Designing a minibinder against the flagellar protein FliL

The target is FliL, a flagellar protein from Negativicutes, and the sequence used here may cover just one domain of it. The binder is a 70-residue miniprotein.

Target sequence: MHVMNKNAAQTEHRDPGVFVKLGDPKEGLIVNVGGVNTGRYLKIGVVLELSPDSVGKDGKIAPANETKILDAVLQVLRAKKAEDFDPSKQGALKINIKEEVNKAFGKDCVYEVYITTFVLQ

Starting binder sequence: MKKIKKYKNAKEVQEMLAEEMLKMLKEAKKYTKKEAKEQLKEFKKDFKKFKNSKEAREILKEFEEYIKNN

Here is the predicted structure of the unmutated complex.
């Protein structure tokens, strides 16, 4: 798998990706950070652009695959420390998310990862 | 399911991204100025292929003005 999204695969006239937003529509994904004595949590908006081959003919994602996607992303987030969520480190976070989702699917299914909301409290 | 929301076409994607940008702008007050600038920088990289959207450009301009004024 390519770990650097800087490769200029000029994307002309290929099938567009399927965009999916994870978690609660308003709050995104919420995970605890730094243990119970901090009371800190991360609220993060994660959007994936998936290859069309990773979805069904009707454009729906099978429930088992939805679970795999969510579990993979939550695994990445829960393994991080508070400093790993600094906005300047979003590139590394996106790579980790892409790698873990592809691993869960067993193939390169993620075109791009987008971080839209980012609040560490 | 509420856990994953799929977007079917370019218009729906652009509307969803604009909504997410507005949420980020509302939450920018919870960031230090340095963090907000870094978040905006990453956001611009992510949306450069959507940068011709009038709505996205207007929201980005508001975000930049918020950072400048604070």

The site spans the target's strands around V18–L22, V47–E49 and E112–L120, along with nearby helix and loop residues such as E66, I69, D86, P87 and K94. The binder meets it with a short strand and two helices. All structures and outcomes here are computational predictions, and none has been checked by experiment. Every mutation is in the binder, and each design is made from the running best and compared with it, beginning with the starting sequence.

1. In the binder's second helix, D46 forms a salt bridge with target K94 and touches target Y114, while K49 hydrogen-bonds to that same tyrosine. Should we worry about D46E with K49E? Yes, binding is predicted to be far weaker, and the pair is dropped. The binder can no longer be placed reliably, so there are no new contacts to read. Repulsion between the new glutamate at 49 and the target's own E49 is plausible, though the two mutations cannot be separated.

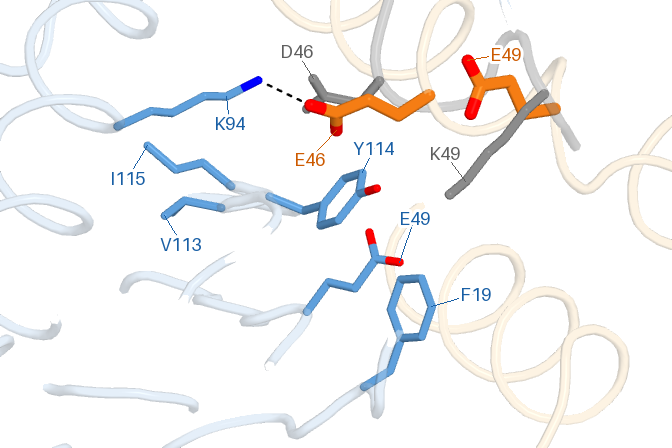
D46E and K49E near target K94, Y114 and E49, with old side chains in gray, new ones in orange and target residues in blue. In every panel, a dashed line is a polar contact in that particular model; some don't hold up in repeat predictions, and the text doesn't count them.

2. What is the verdict on K49R alone, replacing the lysine that hydrogen-bonds to target Y114? Predicted binding shows no real change, and the starting design stays the running best. The arginine forms a salt bridge with target E49 in place of the hydrogen bond. One polar contact seems to substitute for another, with the positive charge preserved.

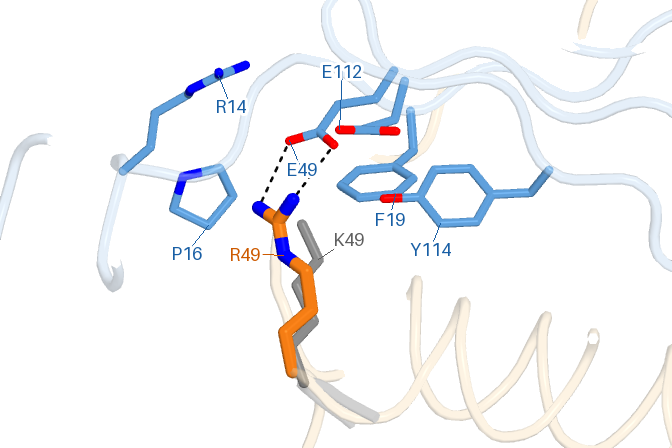
K49R with target E49, E112 and Y114.

3. In the first helix, binder L17 has no steady contact with the target, while E20 forms a salt bridge with target K21 and hydrogen bonds with target T116 and T117. Do L17F and E20D together improve, impair or maintain binding? They are predicted to improve it, and both enter the running best. F17 reaches target Y114 and T116, and D20 keeps the salt bridge and the hydrogen bond to T116. The larger ring may fill unused space while the shorter acid holds its main partners, but neither can claim the gain alone.

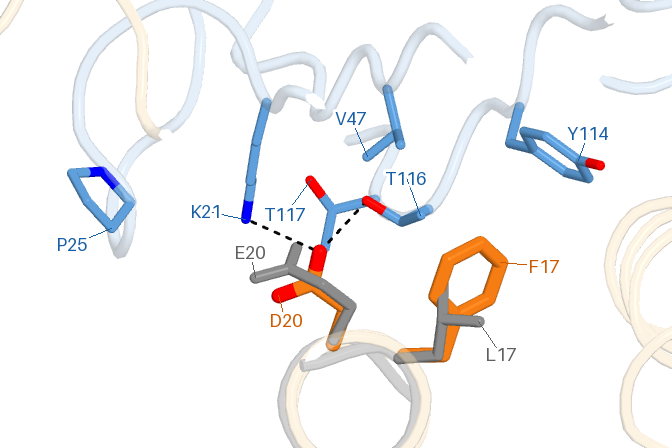
L17F and E20D with target K21, Y114, T116 and T117.

4. On the binder's strand, K6 lies against target V18, V20 and G59 and hydrogen-bonds to the G59 backbone. Is K6R a cause for concern? No, it appears to leave predicted binding alone, and it is not kept. Arginine makes the same contacts, presumably because it also has a long stem with a hydrogen-bond donor at the tip.

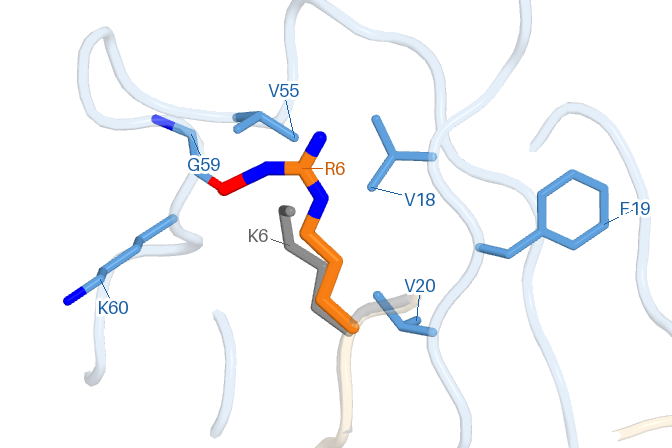
K6R with target V18, V20 and G59.

5. Binder M16 touches target K21 and V47, D20 bonds with target K21 and T116, and the loop residue F50 rests on target F19. How does the combination of M16S, D20H and F50Y fare? Unfavorably: predicted binding falls sharply, and the running best stands. No dependable bound arrangement emerges. Serine gives up nonpolar bulk, histidine removes the acid facing K21, and tyrosine adds a hydroxyl to a nonpolar contact, so any of them could contribute.

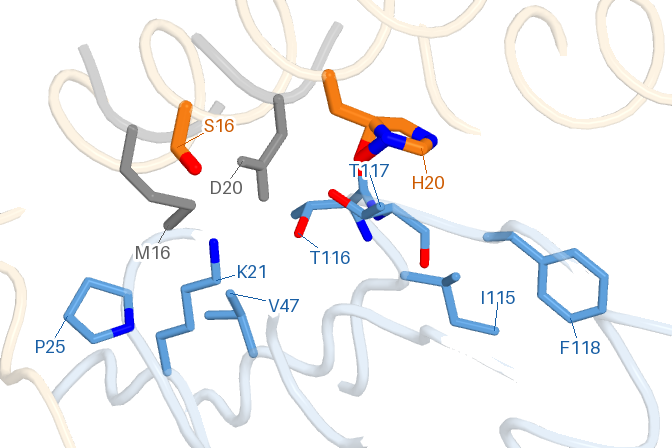
M16S and D20H with target K21, V47, T116 and T117.

6. Binder K3 makes a backbone hydrogen bond with target G23, and K6 lies across target V18, V20 and G59. What would you expect from K3T with K6Y? They likely maintain binding, and neither is kept. T3 retains the backbone bond, which needs no particular side chain. Y6 shifts to target V20, K60 and E66, hydrogen-bonding to E66 and the I61 backbone. These contacts may simply offset the ones given up.

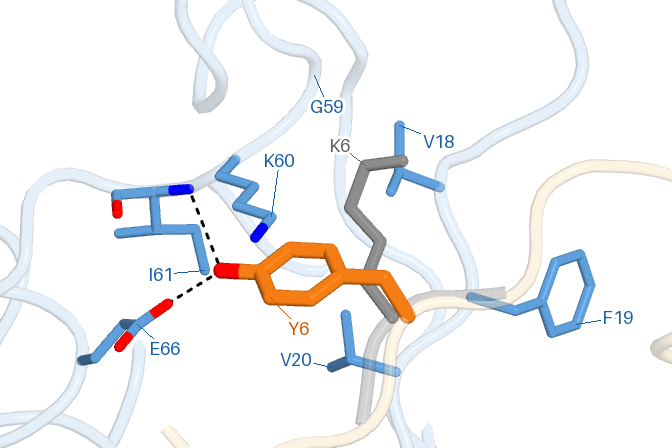
K6Y with target V20, K60, I61 and E66.

7. K6I puts a branched, nonpolar side chain where the binder's lysine hydrogen-bonds to target G59. Might that wreck binding? No, predicted binding is about the same, and the lysine stays. Isoleucine touches target V20, K60 and I61 without any hydrogen bond. Every residue tried here touches V20, which suggests that some nonpolar bulk is enough.

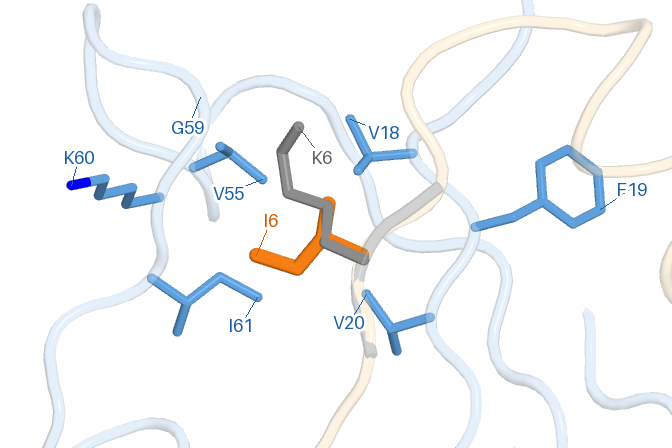
K6I with target V20, K60 and I61.

8. In the second helix, binder E38 touches target S88 and sits near the like-charged target D86, while F43 touches target T116. What is the verdict on E38Q with F43I? It is indifferent, with no real change in predicted binding, and both are set aside. Q38 touches target P87 and S88, whereas I43 makes no lasting contact. Relief of repulsion may balance the lost ring, or neither may matter much.

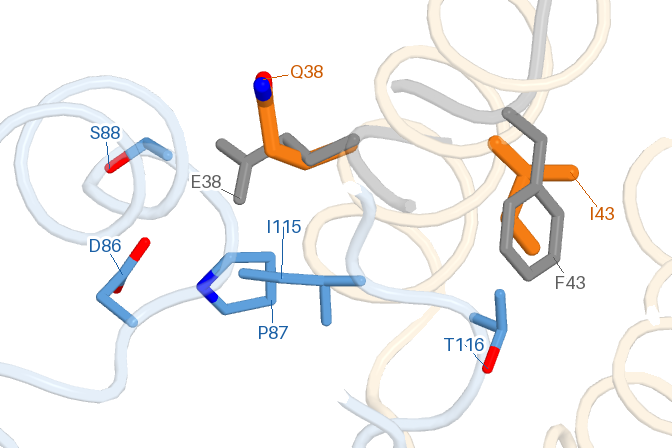
E38Q and F43I with target D86, P87, S88 and T116.

9. Binder I4 nestles among target V20, L22, E66 and I69, and D20 pairs with target K21. Will I4K and D20E strengthen, weaken or preserve binding? They are predicted to weaken it greatly, and both are discarded. The complex has no trustworthy structure. A charge in the largely nonpolar pocket around I4 is a natural suspect. The starting design binds in the model with E20, although the longer acid could still add to the loss.

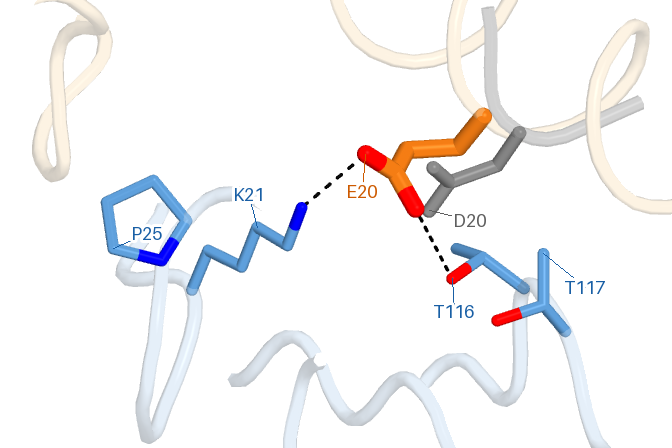
D20E with target K21, T116 and T117.

10. Binder F17 covers target Y114 and T116, and Y31, in the loop between the helices, hydrogen-bonds to the backbone of target F118. Is there reason to fear F17S with Y31R? Yes, binding is expected to worsen severely, and the running best is unchanged. The binder finds no convincing position. Two aromatic rings disappear at once, probably leaving the target's strand poorly covered, but their separate costs are unknown.

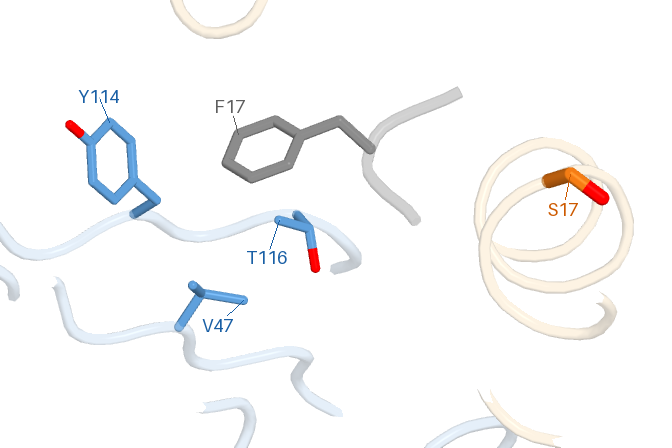
F17S, laid onto the earlier design's pose, with target V47, Y114 and T116.

11. Binder K3 bonds to the target G23 backbone, M24 touches target T117 and F118, and Q39 hydrogen-bonds to target Q90. How do K3Y, M24Y and Q39F come out together? Unfavorably: predicted binding is weaker, and none is kept. Y3 holds the backbone bond and lies along target G23, D24 and P25. Y24 touches only F118, and F39 meets target P87, Q90 and F118 without the hydrogen bond. The rings may be too bulky, though the contacts do not clearly explain the decline.

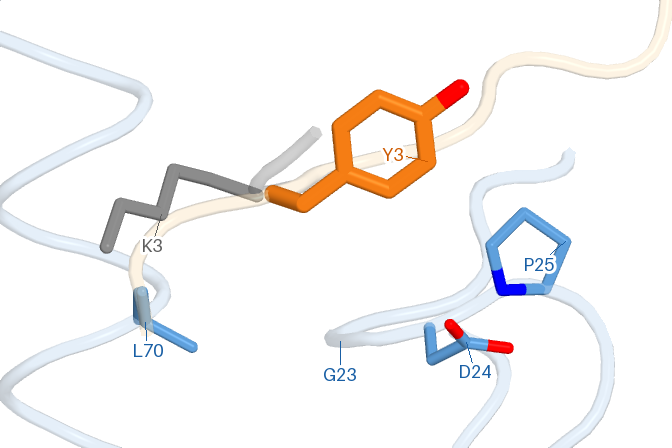
K3Y with target G23, D24, P25 and L70.

12. In the first helix, binder K23 hydrogen-bonds to the backbone of target K26. Does K23R help, hurt or maintain binding? It likely maintains it, so the lysine remains. Arginine rests against K26 without the hydrogen bond and comes near the positive target K21. That exchange apparently costs little overall.

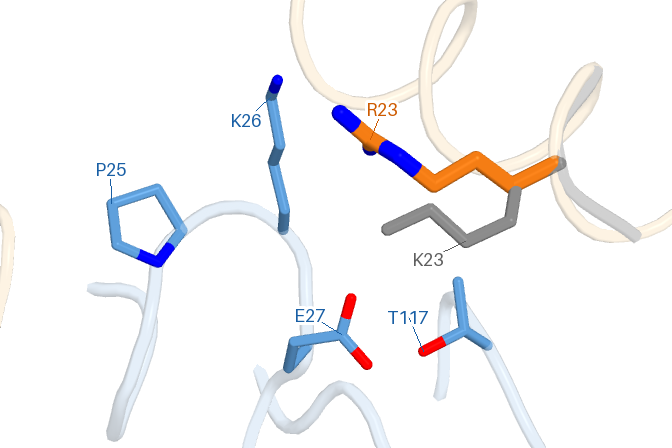
K23R with target P25, K26 and T117.

13. Binder Q39 hydrogen-bonds to target Q90, and D46 has its salt bridge with target K94 and a contact with target Y114. Should Q39L with D46R worry us? No, the pair is predicted to enhance binding, and it joins the running best. L39 sits against target P87. R46 lies along target Y114 and T116 and hydrogen-bonds to the I115 backbone. A nonpolar partner for the proline and a longer reach to the strand may outweigh the lost polar bonds, although the credit cannot be divided.

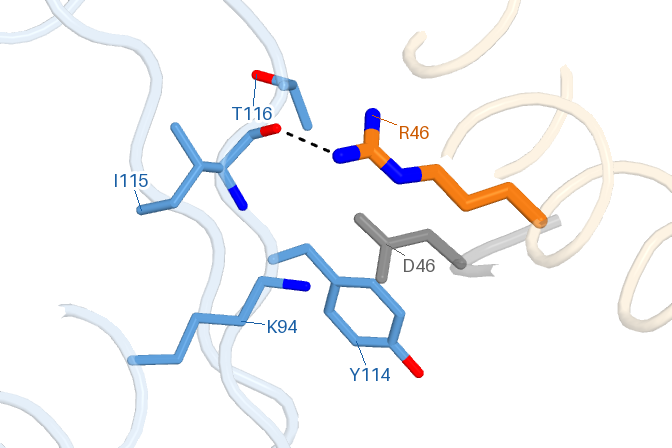
D46R with target K94, Y114, I115 and T116.

14. Binder K6 touches target V18, V20 and G59, D20 pairs with target K21, and E35 touches target P87 near the acidic D86. What is the verdict on K6Y, D20E and E35L? It is unfavorable, with much weaker predicted binding, and all three are dropped. Y6 hydrogen-bonds to target I61 and E66, E20 keeps the aspartate's contacts, and L35 still touches P87. Elsewhere, binder R46 loses target T116 and comes near the like-charged target K94. These shifts hardly explain so large a fall. K6Y is tolerated in design 6, which points tentatively to the other two mutations.

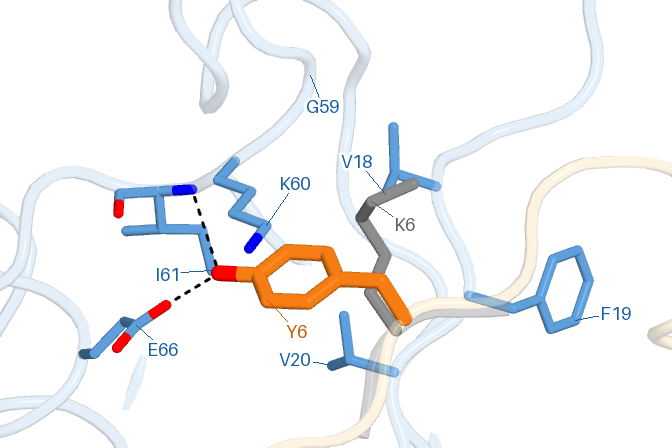
K6Y with target V18, V20, K60, I61 and E66.

15. Binder K5 makes a backbone hydrogen bond with target K21 and touches target P25. F17 covers target Y114 and T116, and Y31 hydrogen-bonds to the target F118 backbone. Are K5L, F17P and Y31F likely to improve, impair or maintain binding? They likely impair it badly, and none is carried forward. The modelled placement becomes unreliable. Proline may distort the first helix, phenylalanine lacks tyrosine's hydroxyl, and leucine removes a charge, so there are several possible causes.

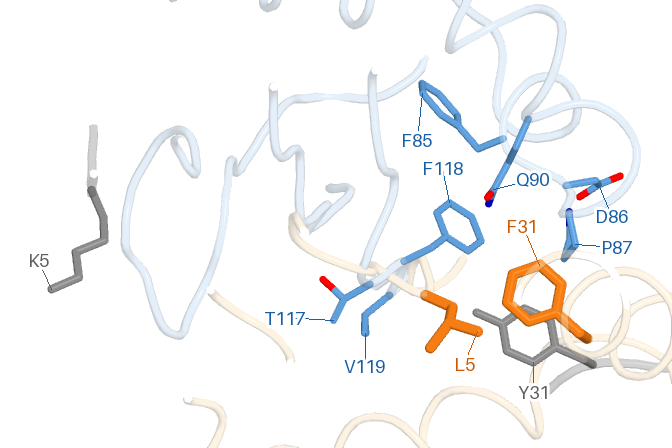
K5L and Y31F, laid onto the earlier design's pose, with target P87, T117, F118 and V119.

16. Binder E35, in the second helix, touches target P87 and lies close to target D86. Could E35Q alone spoil binding? No, it is predicted to strengthen it, and this design becomes the running best. Q35 keeps the proline contact and hydrogen-bonds to D86. Elsewhere, binder F17 gains target F19 and binder F50 gains target Y114. The amide probably turns a repulsion into an attraction, offering a bond that the leucine in design 14 cannot make.

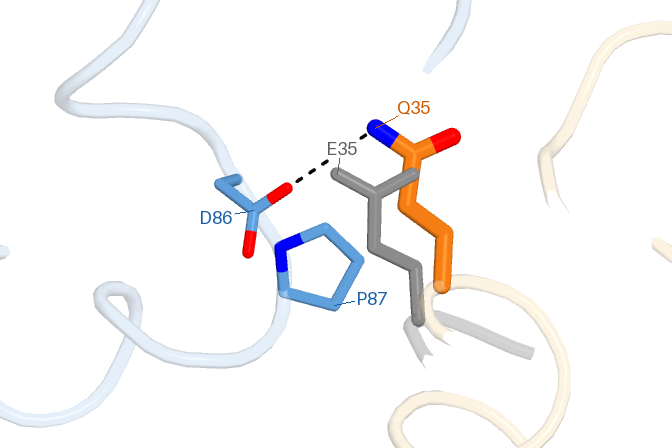
E35Q with target D86 and P87.

17. Binder V13 touches target F19, E27 only grazes target V119, and L39 rests on target P87. What is the verdict on V13I, E27N and L39I? It is favorable, with stronger predicted binding, and all three enter the running best. I13 stays on F19, N27 settles against V119, and I39 reaches target F118 as well as P87. Binder K30 also meets V119. A closer fit over these nonpolar residues is a reasonable explanation, though no single mutation is isolated.

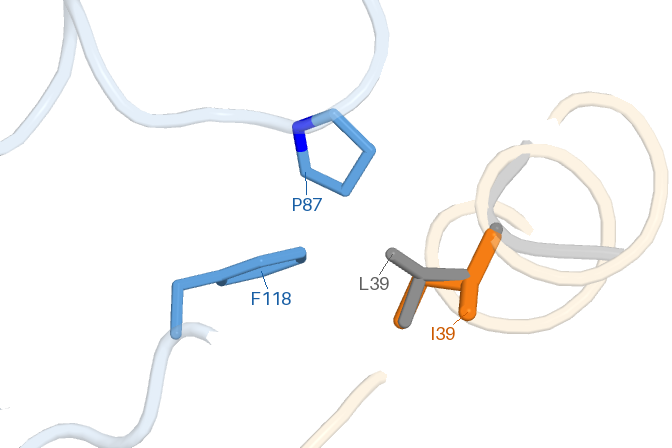
L39I with target P87 and F118.

18. On the binder's strand, K5 touches target P25 and shares a backbone hydrogen bond with target K21. Does K5E improve, impair or maintain binding? It is predicted to impair it severely, and the lysine stays. No credible complex results. Glutamate could make the same backbone bond, so the side chain appears to matter. Both this design and design 15 remove its positive charge, but the lysine's contacts do not show why that would be so costly.

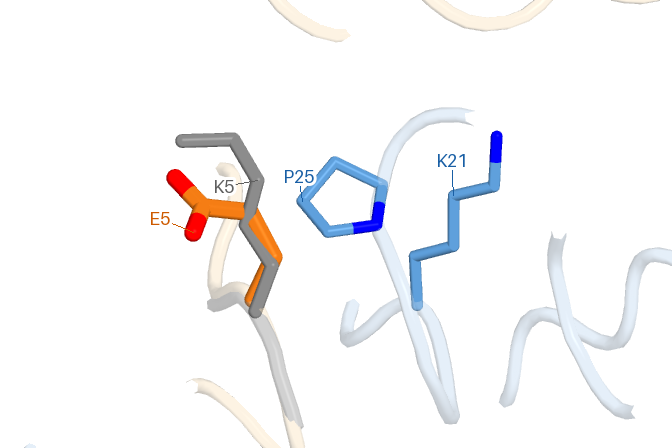
K5E with target K21 and P25.

The overall best is design 17, which carries V13I, L17F, E20D, E27N, E35Q, Q39I and D46R. Its modelled interface is confident, and it is predicted to bind far better than the starting design.

Final binder sequence: MKKIKKYKNAKEIQEMFAEDMLKMLKNAKKYTKKQAKEILKEFKKRFKKFKNSKEAREILKEFEEYIKNN

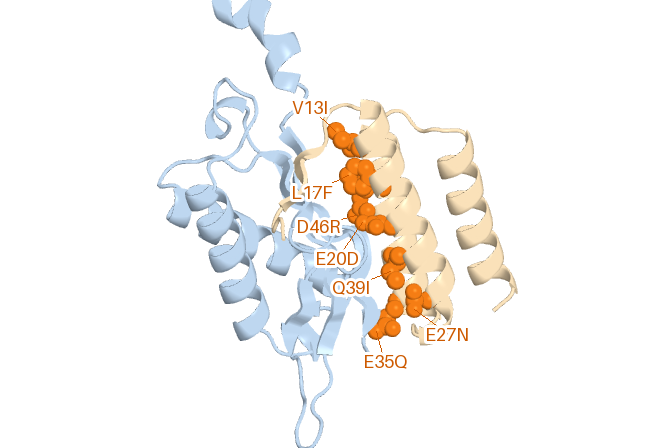
The whole final complex, with the target in pale blue, the binder in pale orange and side chains that differ from the start as orange spheres.

For this target, the predictions favor a binder strand that pairs with the backbone at target F19, K21 and G23. On it, they favor isoleucine at binder position 4, facing target V20, L22 and I69, and lysine at 5, while position 6 accepts varied side chains.

Across the target's sheet, they favor nonpolar residues at binder positions 13, 16, 17, 24 and 50, notably a phenylalanine at 17 over target F19, Y114 and T116. The preferred polar partners are aspartate at 20 for target K21, asparagine at 27 beside target V119, tyrosine at 31 for the target F118 backbone, arginine at 46 for the target I115 backbone and a positive residue at 49 for target E49. Near target D86 and P87, they favor glutamine at 35 and a branched nonpolar residue at 39.

The predictions argue most directly against glutamate at binder positions 5 and 35. Less certainly, because these mutations come in groups, they discourage a charge at 4, an acid at 49, serine or proline at 17, replacing D20 or Y31, and adding rings at 3, 24 and 39 together.